# Minibinder substitutions against a nucleotide modification associated domain-containing protein

The target was a nucleotide modification associated domain-containing protein, or possibly a single domain of it. Its site was a helical surface with a hydrophobic patch beside a stretch of charged and polar residues.

Target sequence: MKNKFDRHKQLCDELNEVYKAKNIAYGDSFGKTFQELGVISAVTRMYDKFNRIKALSTGVENKVADEGLKDTLKDMANYCLMTLIELEIQEQRGSEDNNEV

Starting minibinder, 66 residues: SPEIARKIQKLLEALKAENPEYDDVSRKVTSVGGEPVIDATGLDPDDVKNLKSIRDFLIELLKAQQ

Target L37, I40, V43, T44 and Y47 formed the patch, with R45, D48, K49, N51 and R52 alongside. The binder met this surface with two helices and a loop. All structures and outcomes were computed rather than measured, with each change judged by how a prediction rated the interface. Every variant was made from, and compared with, the best design so far, called the template. Substitutions always refer to the binder.

1. E18D left predicted binding essentially unchanged. In the binder's loop, E18 had rested against target Y26, hydrogen-bonded to S29 and Y79, and formed a salt bridge with R45. The shorter aspartate kept only the salt bridge, which suggested that the charge pairing mattered most here. The starting design remained the template.

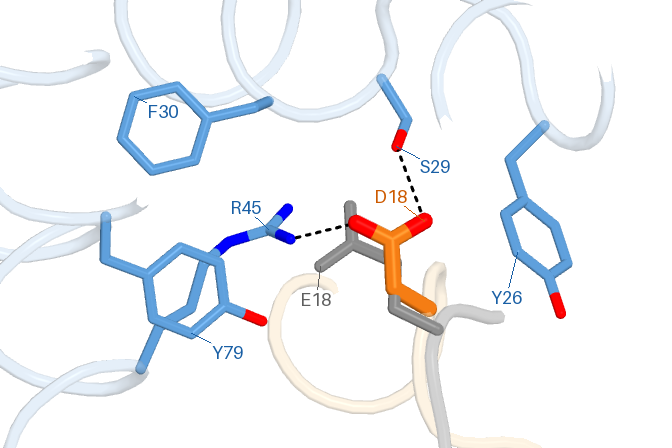
E18D near target Y26, S29, F30, R45 and Y79, with the old side chain in gray, the new one in orange and target residues in blue. Throughout, dashed lines are the polar contacts of just the one model drawn; the text counts only contacts that most of the models share.

2. E21D ranked about level with the template. The binder's loop glutamate had formed a salt bridge with target R52, whereas aspartate, a methylene shorter, only grazed it. That bridge appeared dispensable in this setting, and the substitution was not kept.

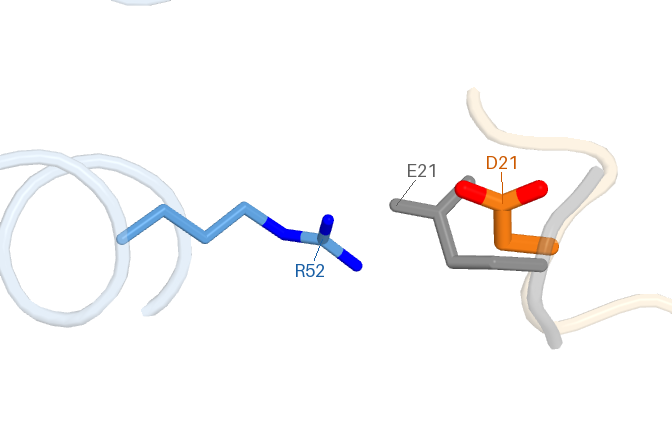
E21D beside target R52.

3. F57A+Q65I reduced predicted binding and was dropped. On the binder's second helix, F57 had lain against target V43 and Y47, while Q65 had scarcely reached target I40. The variant could not be placed reliably, so its contacts were unknown. Losing the ring's hydrophobic surface was a plausible cause, though the two substitutions were not separated.

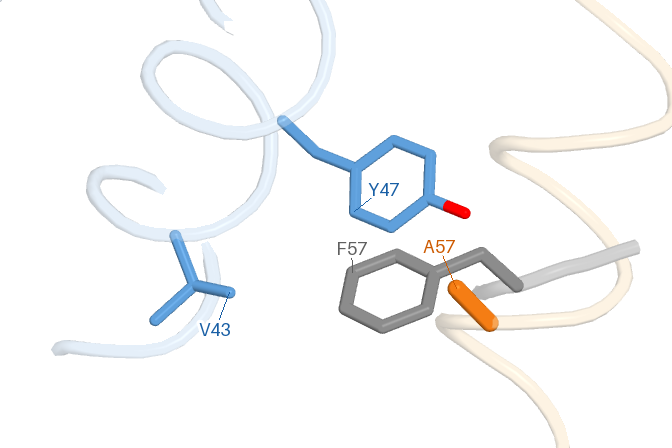
F57A with target V43 and Y47.

4. L15F+F57Q ranked far worse, and the template stood. L15, on the binder's first helix, had fitted against target T44, R45 and D48, and binder F57 had covered target V43 and Y47. No dependable arrangement of the complex emerged. A bulky ring may have crowded position 15, and polar glutamine may have been a poor partner for the hydrophobic patch.

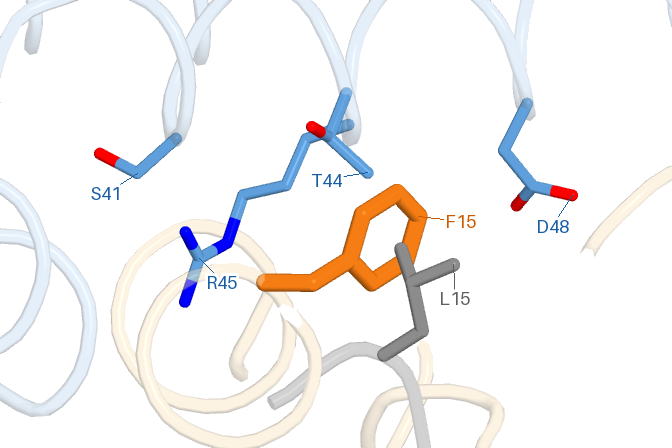
L15F, with the variant laid onto the template's pose, near target S41, T44, R45 and D48.

5. L15P+L58M greatly reduced predicted binding and was set aside. The binder's leucines had contacted target T44, R45 and D48 from position 15, and target I40 and T44 from position 58. The variant's placement was uncertain. Proline lacks the backbone hydrogen that helps hold a helix together and may have distorted the first helix, but a cost from methionine could not be excluded.

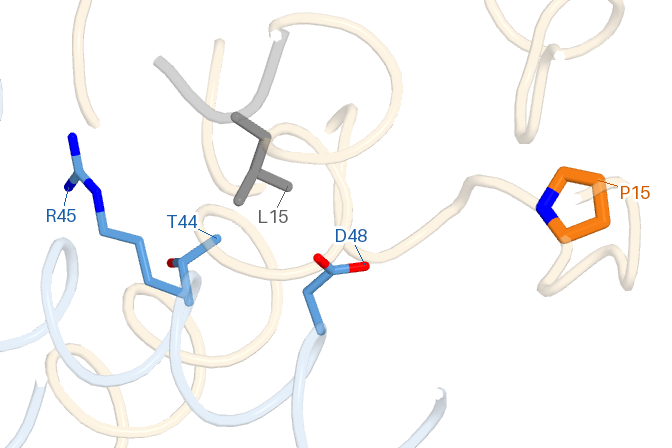
L15P, with the variant superimposed on the template's pose, beside target T44, R45 and D48.

6. N19D+F57I made no appreciable difference to the ranking and was not carried forward. Binder N19 had only brushed target D48, K49 and R52 from the loop, and aspartate found no consistent partner. Binder I57 still touched target Y47 but gave up V43. In this pairing, a sizeable aliphatic side chain seemed able to stand in for the ring.

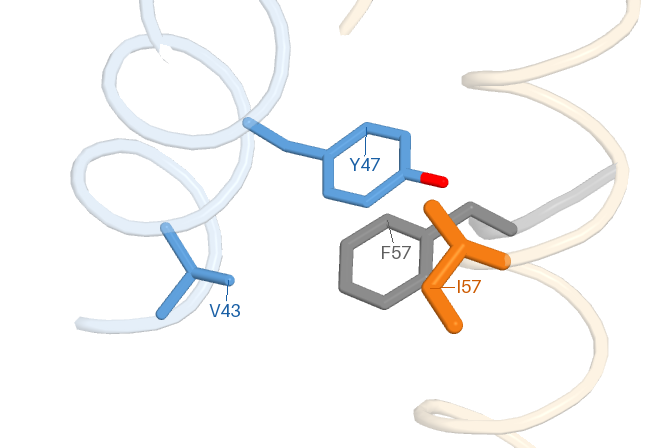
F57I with target V43 and Y47.

7. E21D+R27F+I54V improved predicted binding and became the template. This time binder D21 lay against target R52 and kept the salt bridge. On the second helix, the smaller V54 retained contact with target D48 but not Y47, while position 27, on a binder strand, made no steady contact before or after. Binder N19 gained a hydrogen bond to target D48, whereas binder L15 lost target T44 and binder E18 lost its bond to target Y79. These mixed changes did not clearly explain the gain, and E21D alone had been neutral.

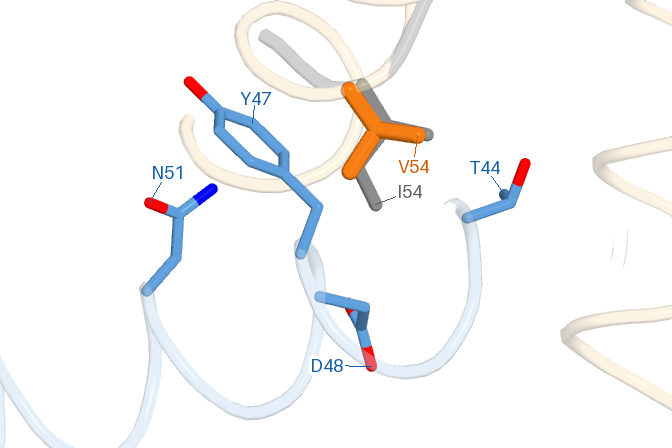
I54V among target T44, Y47, D48 and N51.

8. L11G+N19W+L61M ranked far below the new template and was discarded. Binder L11, on the first helix, had nestled against target L37, I40 and S41. Binder N19 had bonded to target D48, and binder L61 had touched target I40. The variant's contacts could not be trusted. Glycine removes a hydrophobic side chain and tends to loosen a helix, and tryptophan adds bulk at a polar spot, but any of the substitutions could have contributed.

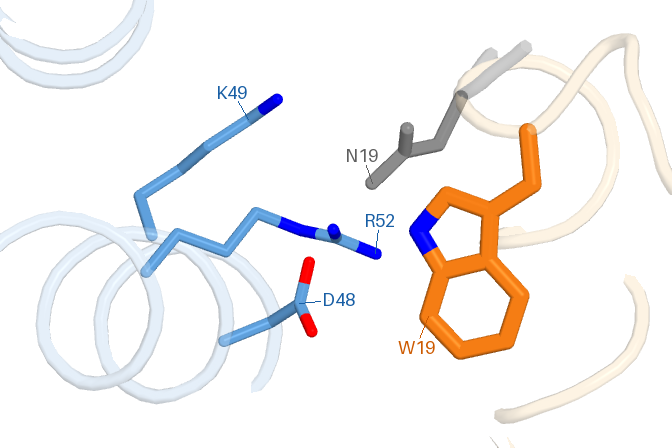
N19W near target D48, K49 and R52.

9. With N50Y+S53N, predicted binding stayed about the same. On the binder's second helix, Y50 preserved the hydrogen bond to target D48 and leaned on target N51 instead of bonding to it. Binder N53 kept serine's bond to target Y47 but not the one to N51. New hydrophobic contacts with target Y47 and V43 may have offset loop contacts lost at target D48 and R52. Neither substitution was retained.

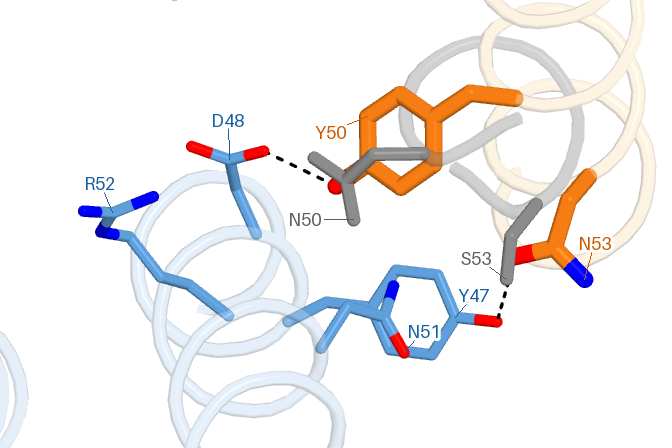
N50Y+S53N with target Y47, D48, N51 and R52.

10. N50Y alone ranked about the same as the template, which stayed in place. Like asparagine, the tyrosine hydrogen-bonded to target D48 and N51, and it also rested against N51. Binder V54 shifted from target D48 to Y47, while binder N19 and S53 lost their bonds to target D48 and N51, respectively. Position 50 apparently tolerated a larger residue that could still reach its polar partners.

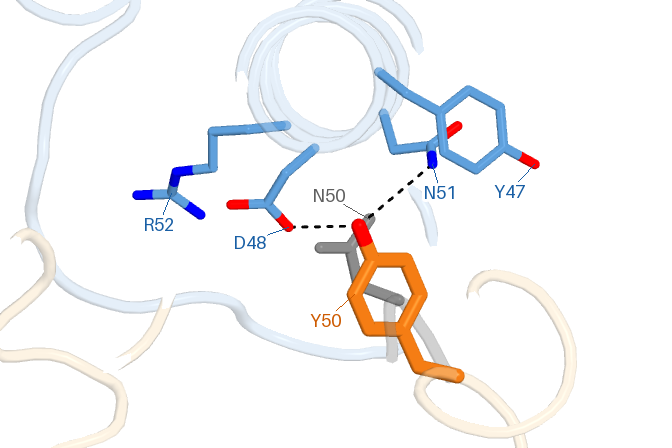
N50Y with target Y47, D48, N51 and R52.

11. R6N+Q65M ranked better, and both substitutions entered the template. Position 6, on the binder's first helix, had no persistent target contact as arginine or asparagine. Near the end of the second helix, methionine only skimmed target I40, as glutamine had. The contacts did not account for the improvement.

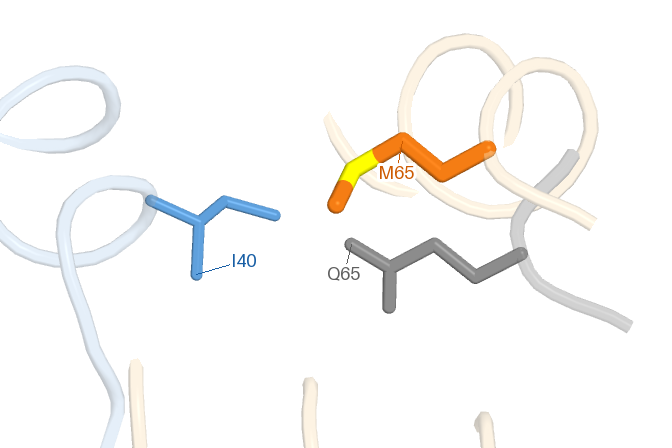
Q65M beside target I40.

12. L11N reduced predicted binding and was not kept. Leucine's contacts with target L37, I40 and S41 gave way to a hydrogen bond to the S41 backbone, and binder L62 lost touch with target I40. The new polar bond evidently did not repay the loss of hydrophobic burial.

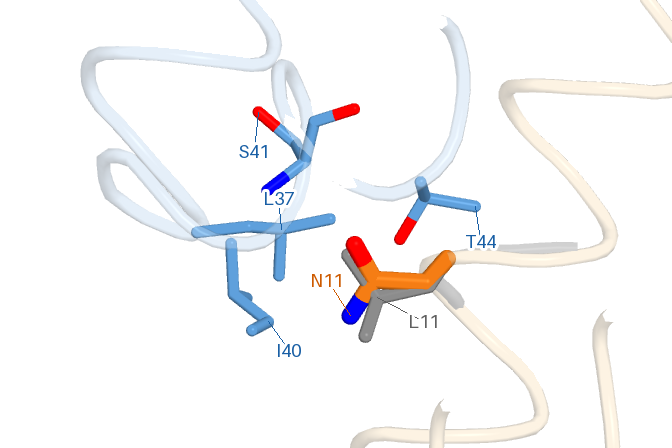
L11N among target L37, I40, S41 and T44.

13. L15Y ranked worse, so leucine stayed. Tyrosine maintained the contacts with target R45 and D48 and added a hydrogen bond to D48, but binder N19 lost its own bond to that residue. The larger side chain may have fitted less comfortably or competed with the loop for the same partner.

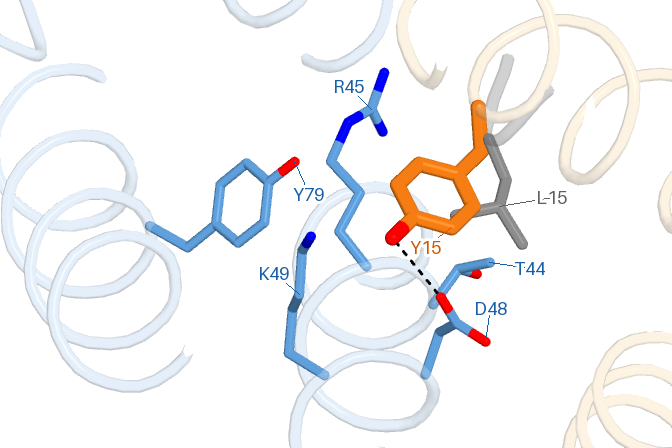
L15Y with target T44, R45, D48, K49 and Y79.

14. L11A+L62Y sharply reduced predicted binding and was dropped. Binder A11 touched target T44 in place of L37, I40 and S41. Binder Y62 still met target I40, as leucine had, but binder L58 no longer did. Poorer coverage of the hydrophobic patch was a likely cause, consistent with L11N, although the tyrosine's share was unknown.

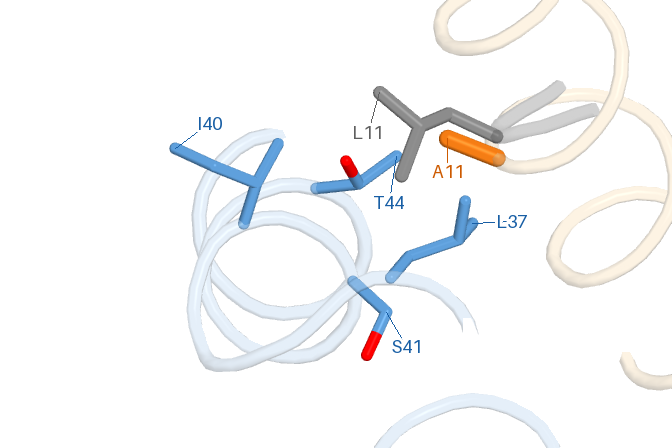
L11A among target L37, I40, S41 and T44.

15. E18D ranked far better and gave the next template. In this background, binder E18 had hydrogen-bonded to target S29 and the F30 backbone and formed a salt bridge with R45. Aspartate kept the S29 bond and the bridge, released F30, and settled against target Y26 and S29. The backbone of binder A14 gained a hydrogen bond to target R45, and binder D21 gained a salt bridge with target K49, while binder K10 lost its bridge to target E36. The shorter side chain may have let the loop sit closer. Because the same substitution had been neutral in variant 1, its benefit appeared to depend on changes adopted since.

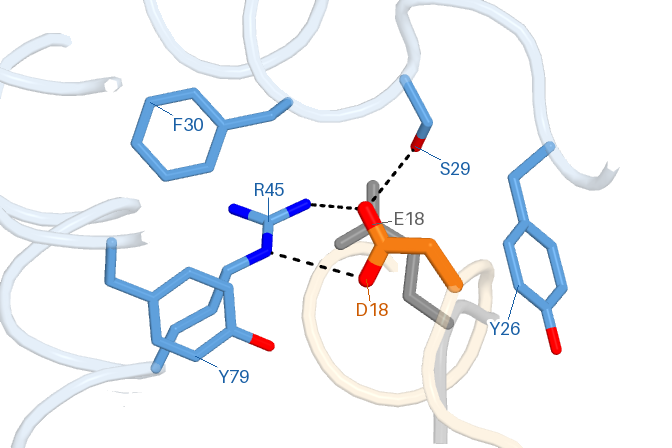
E18D near target Y26, S29, F30, R45 and Y79.

16. N50T caused a large reduction in predicted binding and was not adopted. Asparagine had hydrogen-bonded to target D48, whereas threonine hardly reached D48 or N51. Binder N19 also lost its bond to target D48, and binder D18 sat less snugly against target S29, although binder S53 gained a bond to target Y47. Since tyrosine had kept the D48 bond and been tolerated, the short, branched threonine probably lacked the necessary reach.

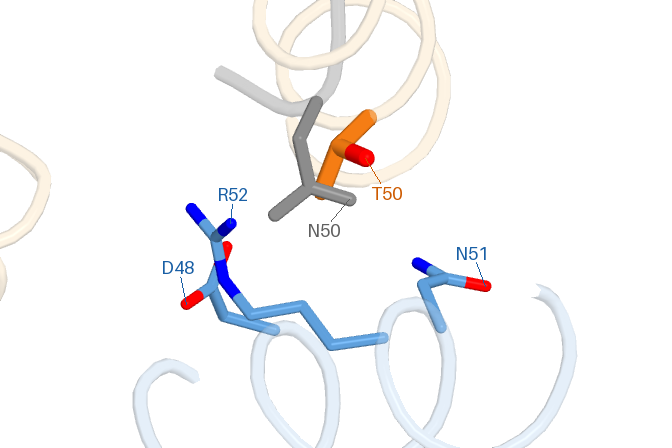
N50T with target D48, N51 and R52.

17. L11I+F57V ranked far worse, leaving the template as it was. Binder I11 touched target I40 and T44 but lost L37 and S41, and binder V57 kept target Y47 but lost V43. Binder D21 also lost its salt bridge to target K49, and binder Y22 and D47 lost their polar links to target R52. Both new residues branch at the beta carbon, which may have altered how the helices sat. Losing target V43 had been tolerated in variant 6, so that alone was an unlikely explanation.

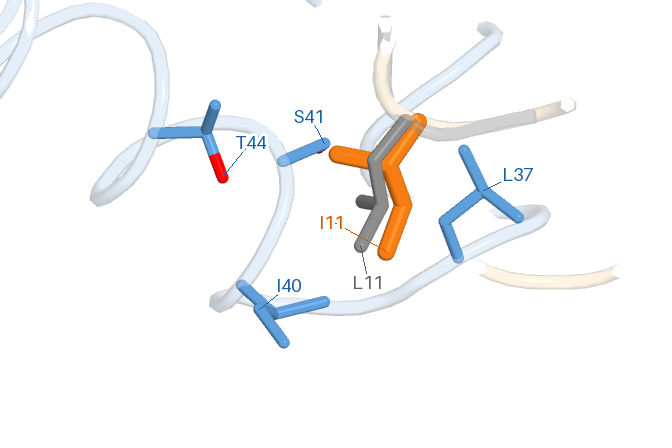
L11I among target L37, I40, S41 and T44.

The best design overall was variant 15, which carried R6N+E18D+E21D+R27F+I54V+Q65M and ranked far better than the starting design.

Final sequence: SPEIANKIQKLLEALKADNPDYDDVSFKVTSVGGEPVIDATGLDPDDVKNLKSVRDFLIELLKAMQ

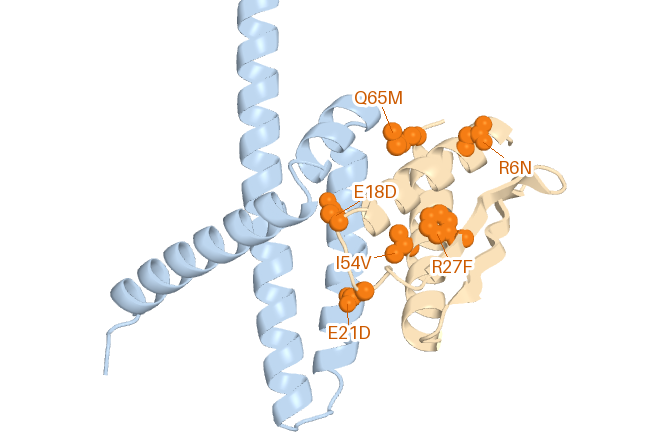
The final complex, with the target in pale blue, the binder in pale orange and the side chains that differ from the start as orange spheres.

The predictions favored a binder that covered the target's hydrophobic patch with nonpolar side chains. Leucine at binder position 11 met target L37, I40 and S41, leucine at 15 met target T44, R45 and D48, and leucines at 58, 61 and 62 gathered around target I40. Binder position 57 appeared to need a substantial hydrophobic residue against target Y47, with phenylalanine retained and isoleucine tolerated in a paired change.

On the polar side, the predictions favored aspartate at binder position 18 facing target R45 and S29, though its advantage over glutamate appeared only in the later template. The best design also placed an acid at binder position 21 against target K49 and R52, and hydrogen-bonded to target D48 through binder N19, Y22 and N50. The clearest things to avoid in the binder were polar asparagine at 11, bulky tyrosine at 15 and short threonine at 50. Small or beta-branched residues at 11, phenylalanine or proline at 15, and small or polar residues at 57 were also disfavored, but only on the evidence of combined substitutions.